Mutating a nanobody against a Pedobacter DUF1902 protein

Our target is a DUF1902 domain-containing protein from Pedobacter, possibly just one domain of it: MKLSDYPSNKTVFSTIYVTRKNAPLTYVSIDEDGDIQALSDDEAEMEEAVIITVEQLLSIDPSLKTIDDIHNGASYDKDPESDIWVKS

Our starting binder is a nanobody of 125 residues: QVQLQESGGGLVQAGGSLRLSCAASGHRIKYLTVGWFRQAPGKEREFVGAIERIFGTTSYADSVKDRFTISRDNAKNTVYLEMNNLKPEDTAVYYCAATKFDADSLDSPSAYDYWGQGTQVTVSS

Computed backbone of the complex, before any changes:
């Protein structure tokens, strides 16, 4: 399964560092209920959390399209220098 | 596979301080919820406190509130339990435990998928 297989309006938990401050995305996880988190290495406070869509997430970081084994309970780390996602 | 290793246990006099470490491998500590539990001989395992994944929100059992502090160092992939004003009733084997997900009940051992081997803390009067 790919992230693009979700409805385009599927919600994603992220932070202002990713969405407003151009911090590189380094972590994506899907919990057992299918809730998606997409985060940078920044130390965020709860007040800095934002909700976006999968469509917005894929626009922010197109390298996410390379992940083809998305499932509930999965997590992925990215090295921002290589743009390679590795299951963690 | 997430692996956890506690360290820093030992013998300390009542009123003293001790810091335990929980070093993680196989996953970034920032994305783990880490709980501390303790078990004294002949007693049930008891929740001490937890630090939640991502934002690092902490919670504590009432018996240790204001004396114990949980912190996280993401660069060292380690969670700490700082124990102050130690009492003989704090004597126990201390365990760190982790889960990759948000937990419904942080104080339940069943919420945690990975466990360390434990470290002994002995508080003499």
């Amino acid at each position: 399964m790919k992230l693009s297989d979700y409805p385009s309006n599927k919600t994603v938990f992220s932070t202002i560092y990713v969405t407003r401050k151009n911090a590189p995305l380094t972590y994506v996880s899907i919990d057992e209920d299918g809730d998606i988190q997409a985060l940078s290495d920044d130390e965020a406070e709860m007040e800095e959390a934002v909700i976006i869509t999968v469509e917005q997430l894929l626009s922010i970081d197109p390298s996410l399209k390379t992940i083809d084994d998305i499932h509930n309970g999965a997590s992925y780390d990215k090295d921002p220098e290589s743009d390679i996602w590795v299951k963690s | 596979q997430v692996q956890l290793q506690e360290s820093g246990g030992g013998l300390v006099q009542a009123g003293g301080s001790l810091r335990l470490s929980c070093a993680a491998s196989g996953h970034r500590i920032k994305y783990l919820t880490v709980g501390w539990f303790r078990q004294a001989p002949g007693k049930e395992r008891e929740f001490v406190g937890a630090i939640e994944r991502i934002f690092g929100t902490t919670s504590y059992a009432d018996s240790v509130k204001d004396r114990f502090t949980i912190s996280r160092d993401n660069a060292k992939n380690t969670v700490y339990l700082e124990m102050n004003n130690l009492k003989p009733e704090d004597t126990a084997v201390y365990y760190c435990a982790a889960t990759k997900f948000d937990a419904d009940s942080l104080d339940s051992p069943s919420a945690y998928d990975y466990w360390g081997q434990g470290t002994q803390v002995t508080v003499s009067s």

We number each chain sequentially, without an antibody numbering scheme. The target site combines a strand surface, including Phe13, Tyr27 and Leu39, with an acidic loop running from Ser40 to Glu45 and the helical Met46 just beyond it.

At the start, the binder's CDR1 uses Arg28 and Lys30 to engage that loop, while its Tyr31 rests on target Tyr27 and Leu39. In CDR2, Arg53 hydrogen-bonds to target Tyr27, and Ile54 and Phe55 supply hydrophobic contact. CDR3 lays Phe101 against target Asp31 and Gly73.

Every structure and verdict here is computed, and none is measured. Each candidate carries mutations in the binder and is compared with the baseline, the best design so far.

1. As far as binding the target goes, Tyr31His with Phe55Ala is predicted to be highly detrimental. Tyr31 lies on the target's Tyr27 and Leu39, and Phe55 on its Phe13, Ala44, Glu45 and Met46. The candidate cannot be placed reliably, so we have no new contacts to read. Shrinking both rings plausibly removes too much buried surface, though we cannot divide the blame.

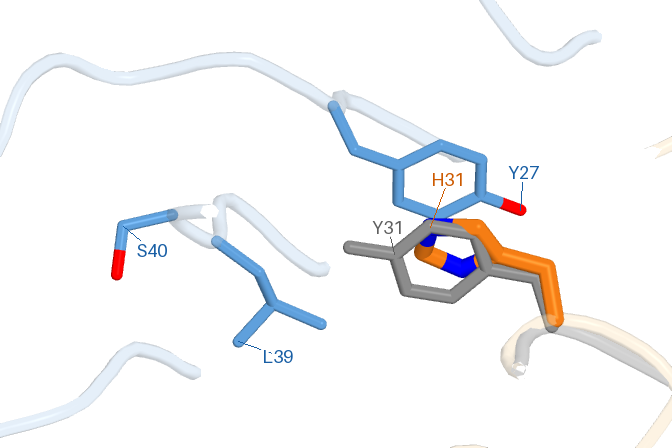
Tyr31His is laid onto the earlier pose beside target Tyr27, Leu39 and Ser40, with the old side chain gray, the new one orange and target residues blue. Each close-up shows one of several predicted models, with close polar atoms joined by dashes; only those that persist from model to model count as bonds in the text.

2. Following His27Phe and Tyr31Phe, predicted affinity decreases sharply from the baseline. The binder's His27 only grazes target Tyr27, Ser75 and Ser88, and Tyr31Phe merely removes a hydroxyl. Both CDR1 positions become less polar and no dependable pose emerges, but the old contacts do not explain so large a loss.

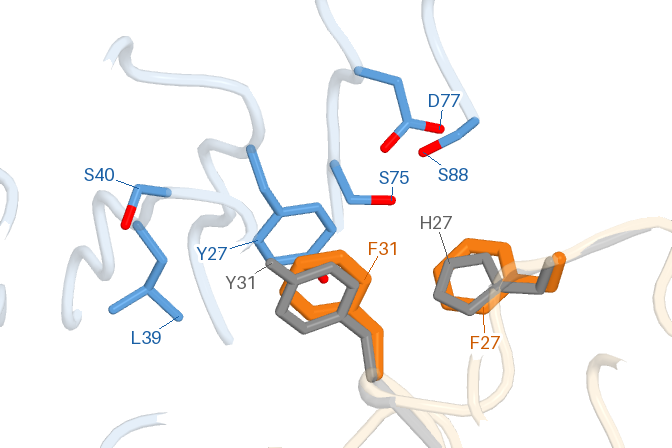
Tyr31Phe and His27Phe are laid onto the earlier pose near target Tyr27, Leu39, Ser40, Ser75, Asp77 and Ser88.

3. Incorporating Tyr31Arg and Thr99Arg is predicted to boost affinity greatly. Arg31 still lies against target Tyr27, and it adds hydrogen bonds to the target's Thr26 and Ser40 backbone, plus a salt bridge to Asp41. Arginine suits a place where an aromatic surface meets an acidic loop, since it can both pack and pair with a charge. Position 99, in CDR3, makes no lasting contact before or after, and the binder's Arg28 gives up its bridge to target Asp77. Arg31 looks the likelier contributor, but both mutations enter the baseline together.

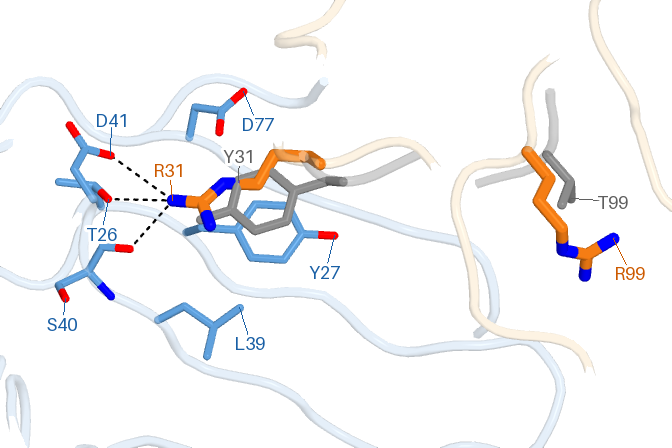
Tyr31Arg and Thr99Arg are shown with target Thr26, Tyr27, Leu39, Ser40, Asp41 and Asp77.

4. Ile54Thr with Ala103Ser is expected to improve binding. Ile54, by now resting on target Phe13, gives way to a threonine that hydrogen-bonds to target Gln37 and packs against Leu39. Its hydroxyl and methyl seem well matched to that mixed surface. Neither residue at CDR3 position 103 keeps contact with the target. Meanwhile, the binder's Arg53 trades target Gln37 for Ser29, its Phe101 also reaches Ser29, and its Arg31 leaves target Thr26 and gains Leu39. We carry both mutations forward.

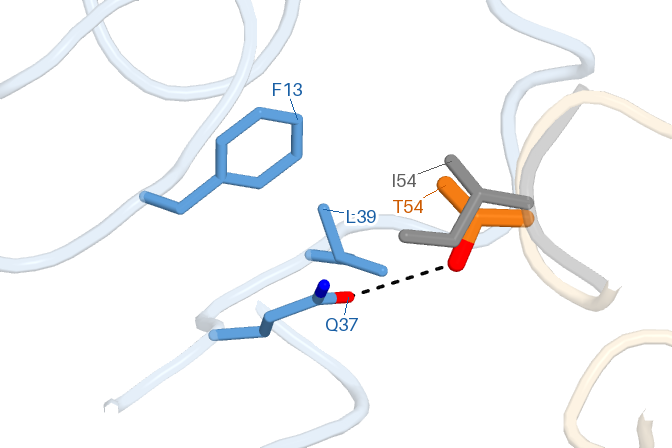
Ile54Thr is shown with target Phe13, Gln37 and Leu39.

5. I'd call Ser108Asp with Pro109Glu neutral for predicted binding. These CDR3 positions have no stable contact with the target in either form, so the new negative charges are probably too distant to matter. The baseline stays.

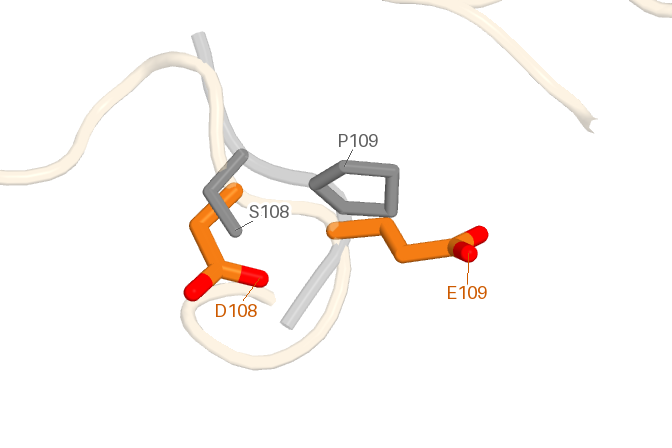
Ser108Asp and Pro109Glu are shown, with no target residue close enough to draw.

6. The predicted affinity of the Ser110Asp, Ala111Asp candidate probably stays level with the baseline. Again, neither the old nor the new side chains engage the target. The binder's Asp102 now sits near the target's Asp31, a meeting of like charges that comes with no evident net cost here. We keep the baseline.

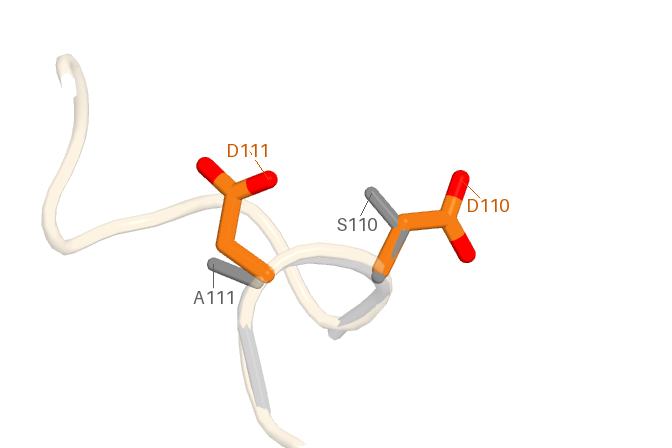
Ser110Asp and Ala111Asp are shown, with no target residue within drawing range.

7. For binding, Phe55Gly with Lys100Arg is computed to be strongly detrimental. Glycine removes the ring that covers target Phe13 and the stretch from Ala44 to Met46. Arginine keeps the charge of Lys100, which hydrogen-bonds to the backbone of target Ser88. No trustworthy pose results. I suspect the missing ring, as in the first candidate, although neither case isolates it.

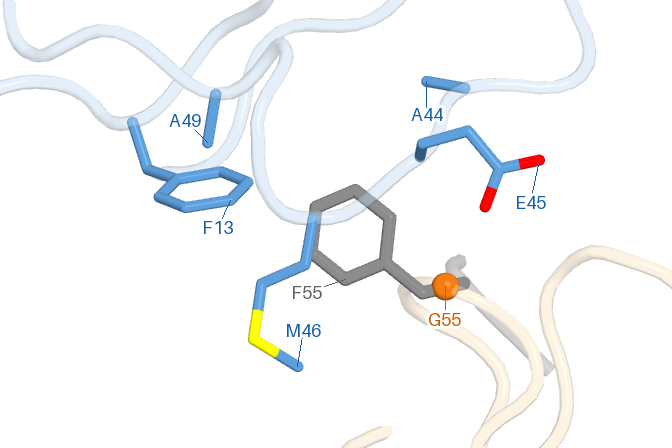
Phe55Gly is laid onto the earlier pose beside target Phe13, Ala44, Glu45, Met46 and Ala49.

8. After Thr54Ser and Lys100Gln, modelled affinity decreases relative to the baseline. Serine preserves the hydrogen bond to target Gln37 but, lacking the methyl, loses the packing on Leu39. Gln100 only brushes target Ser88, where lysine bonds to the backbone. The binder's Arg31 also loses its salt bridge to target Asp41, so several losses may add up.

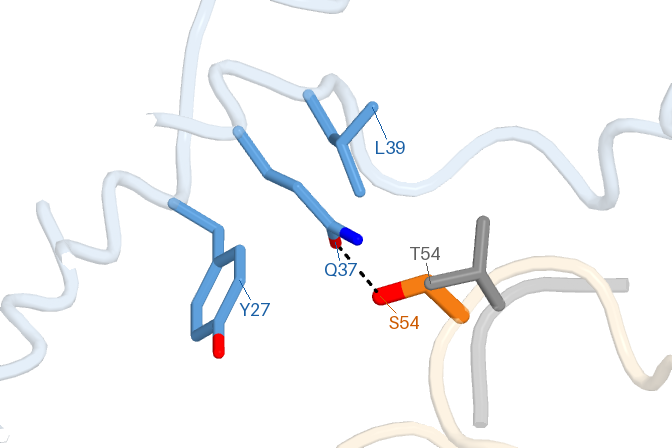
Thr54Ser is shown with target Tyr27, Gln37 and Leu39.

9. Introducing His27Asp and Arg28Trp is predicted to reduce affinity severely. In the baseline, His27 rests on target Ser88 and Arg28 pairs with target Asp41. The candidate has no convincing pose. Adding an acid and removing a base probably makes CDR1 a poor partner for this acidic surface, and tryptophan's bulk may contribute.

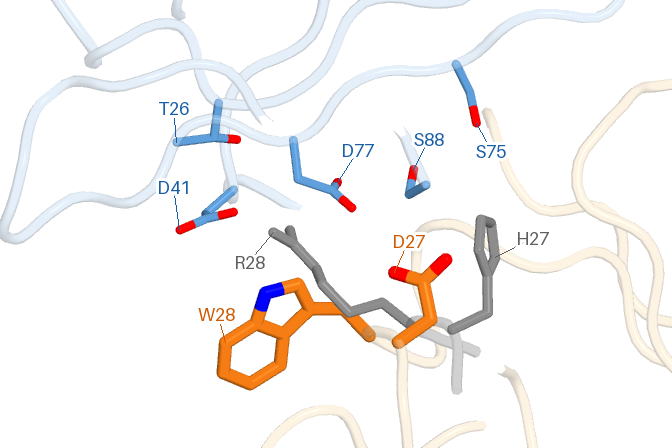
Arg28Trp and His27Asp are shown with target Thr26, Asp41, Ser75, Asp77 and Ser88.

10. Ser108Asp with Ala111Asp is expected to leave binding about as it is. Both positions remain out of steady contact, which supports the idea that this end of CDR3 tolerates acids because it lies away from the target. The baseline is unchanged.

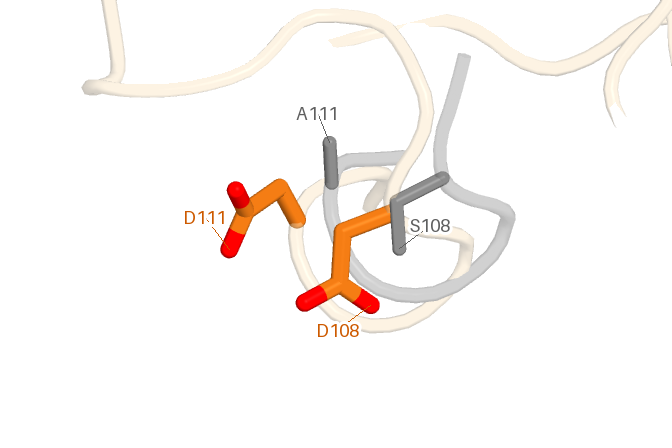
Ser108Asp and Ala111Asp are shown, with no target residue near enough to include.

11. I'd call Lys100Pro with Asp102Trp a loser for predicted binding, by a wide margin. Proline gives up the hydrogen bond to the target's Ser88 backbone and only skims its Tyr27. Asp102 lightly touches target Gln37, and the tryptophan finds no steady partner. The binder also loses Arg53's bond to target Tyr27 and Phe101's contact with target Ser29. Proline's rigid backbone may be distorting CDR3, but that is an inference.

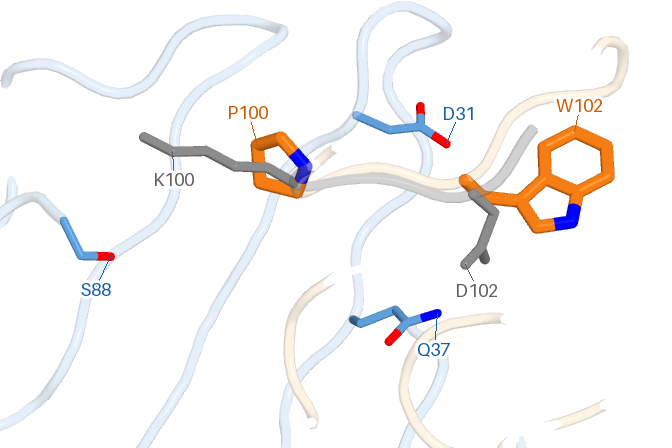
Lys100Pro and Asp102Trp are shown with target Asp31, Gln37 and Ser88.

12. With Phe55Trp and Phe101Trp, computed affinity probably sinks far below the baseline. On the target, Trp55 keeps Ala44 through Met46 and reaches Thr15 and Ala49, but loses Phe13. Trp101 keeps the target's Asp31, Gly73 and Ala74 and adds Ser75, while losing Ser29 and Glu32. The binder's Lys30 also loses its salt bridge to target Glu43. The larger rings seem to shift the fit without improving it.

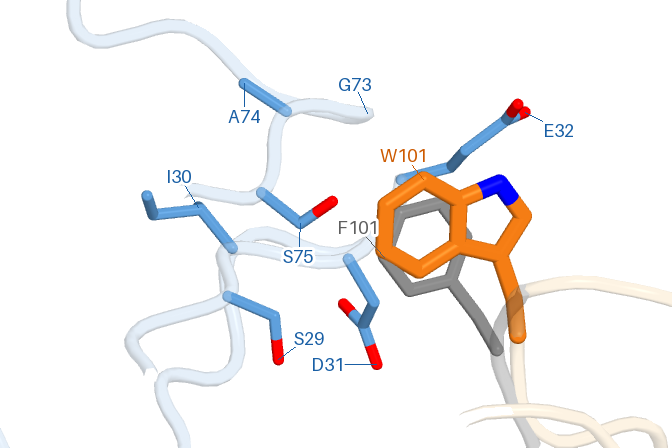
Phe101Trp is shown with target Ser29, Ile30, Asp31, Glu32, Gly73, Ala74 and Ser75.

13. Where binding is concerned, Arg31Ser with Phe55Leu is predicted to be very detrimental. Serine is uncharged and too short to reproduce arginine's reach across target Tyr27, Leu39, Ser40 and Asp41. Leucine remains hydrophobic but offers no flat ring to target Phe13 and Met46. The pose becomes uncertain, and either mutation could be responsible.

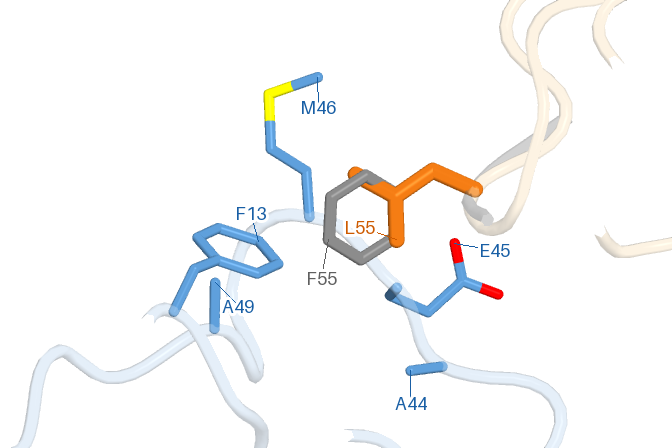
Phe55Leu is laid onto the earlier pose beside target Phe13, Ala44, Glu45, Met46 and Ala49.

14. Following His27Ser and Arg53Leu, expected affinity falls steeply from the baseline. Serine has less surface than histidine to offer target Ser88, and leucine's side chain cannot make Arg53's hydrogen bonds to target Tyr27 and Ser29. With no reliable pose to inspect, we can only infer that one or both of those roles matter.

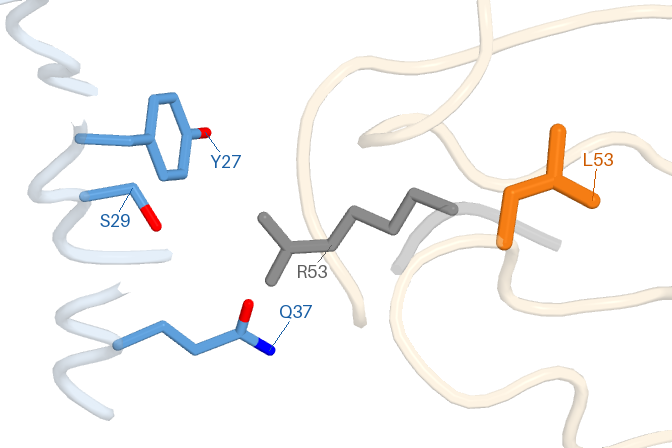
Arg53Leu is shown with target Tyr27, Ser29 and Gln37.

15. Incorporating Lys30Leu and Phe101Tyr is predicted to reduce affinity substantially. Lys30 hydrogen-bonds to the target's Asp41 backbone and forms a salt bridge with Glu43, whereas leucine hardly meets that loop. Tyr101 gains hydrogen bonds to the backbone of target Gly73 and Ala74, but no longer packs on Ser29 or Glu32. Whatever the new bonds are worth, they apparently do not cover the losses.

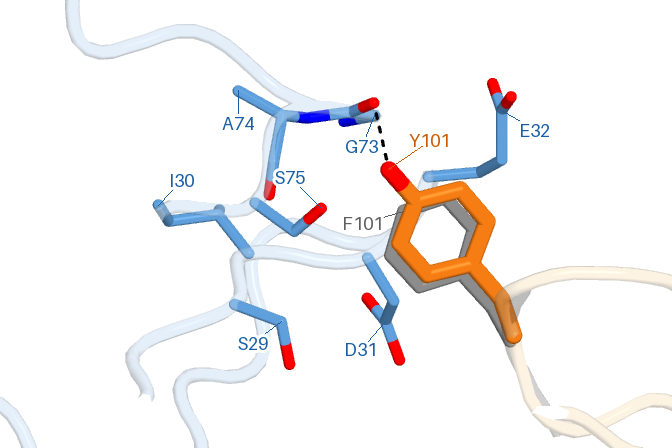
Phe101Tyr is shown with target Ser29, Ile30, Asp31, Glu32, Gly73, Ala74 and Ser75.

16. Arg99His with Phe101Ile is expected to weaken binding. Although Arg99 arrived without a partner, in the current baseline it forms a salt bridge with target Glu32, which histidine does not keep. Ile101 holds on to target Asp31 and Gly73 but covers less than the ring does. The binder's Asp102 and Asp104 also come near the target's Asp31 and Asp33, so poorer packing and charge matching may both contribute.

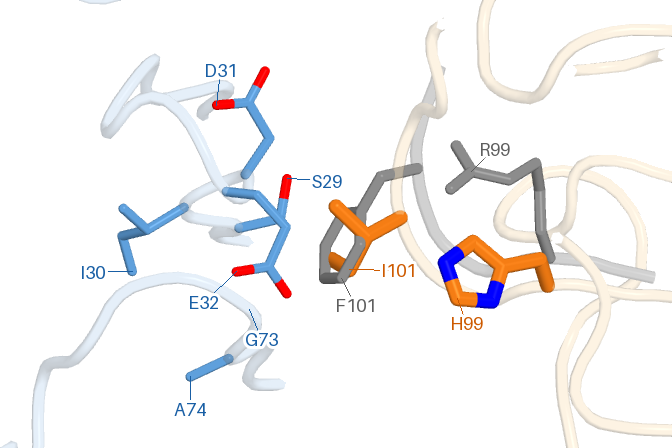
Phe101Ile and Arg99His are shown with target Ser29, Ile30, Asp31, Glu32, Gly73 and Ala74.

17. I'd call Arg31Tyr with Ser108Asp a heavy loser for predicted binding. The restored tyrosine keeps the packing on target Tyr27 and Leu39 and the bond to the Ser40 backbone, but cannot form the salt bridge with Asp41. The binder's Lys30 also loses its bridge to target Glu43. Asp108 stays out of contact and has appeared in neutral candidates, so the loss most likely traces to position 31 and its positive charge.

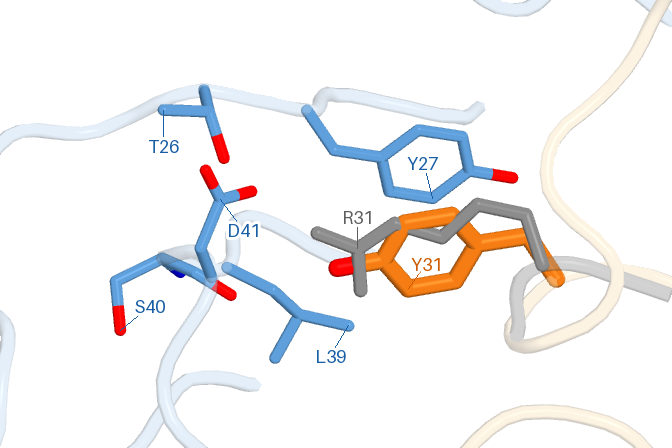
Arg31Tyr is shown with target Thr26, Tyr27, Leu39, Ser40 and Asp41.

The best design overall is the fourth candidate, carrying Tyr31Arg, Ile54Thr, Thr99Arg and Ala103Ser. It is predicted to bind far better than the start, with a confidently modelled interface. Its sequence is: QVQLQESGGGLVQAGGSLRLSCAASGHRIKRLTVGWFRQAPGKEREFVGAIERTFGTTSYADSVKDRFTISRDNAKNTVYLEMNNLKPEDTAVYYCAARKFDSDSLDSPSAYDYWGQGTQVTVSS

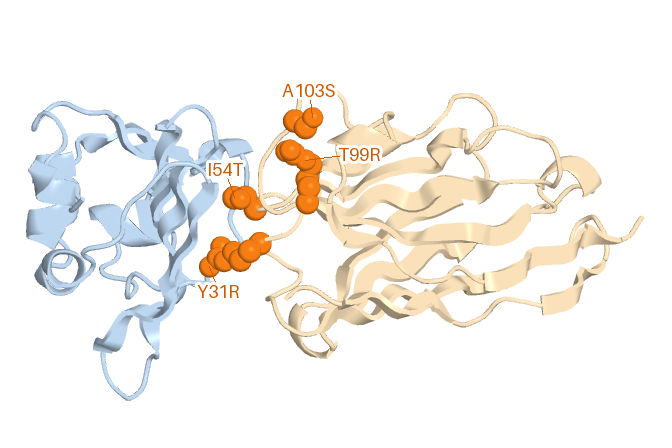
The whole final complex shows the target in pale blue, the binder in pale orange and the side chains that differ from the start as orange spheres.

So what does this target want? Bearing in mind that the mutations come in pairs, the predictions favor positive charge facing its acids. The best-supported choice is the binder's Arg31, which packs on target Tyr27 and Leu39 while pairing with Asp41. Arg28, Lys30 and Arg99 meet the target's Asp41, Glu43 and Glu32, respectively.

They also favor phenylalanine at binder position 55, against target Phe13 and Met46, and at 101, against target Asp31 and Gly73. Around those rings, they favor Arg53 bonding to target Tyr27 and Ser29, Thr54 serving both target Gln37 and Leu39, and His27 and Lys100 beside target Ser88.

The changes to avoid, on these predictions, are stripping positive charge from CDR1, resizing the two phenylalanines, and replacing the hydrogen-bonding side chains with hydrophobic ones. Acids at binder positions 108 to 111 appear tolerated, but bring no predicted gain.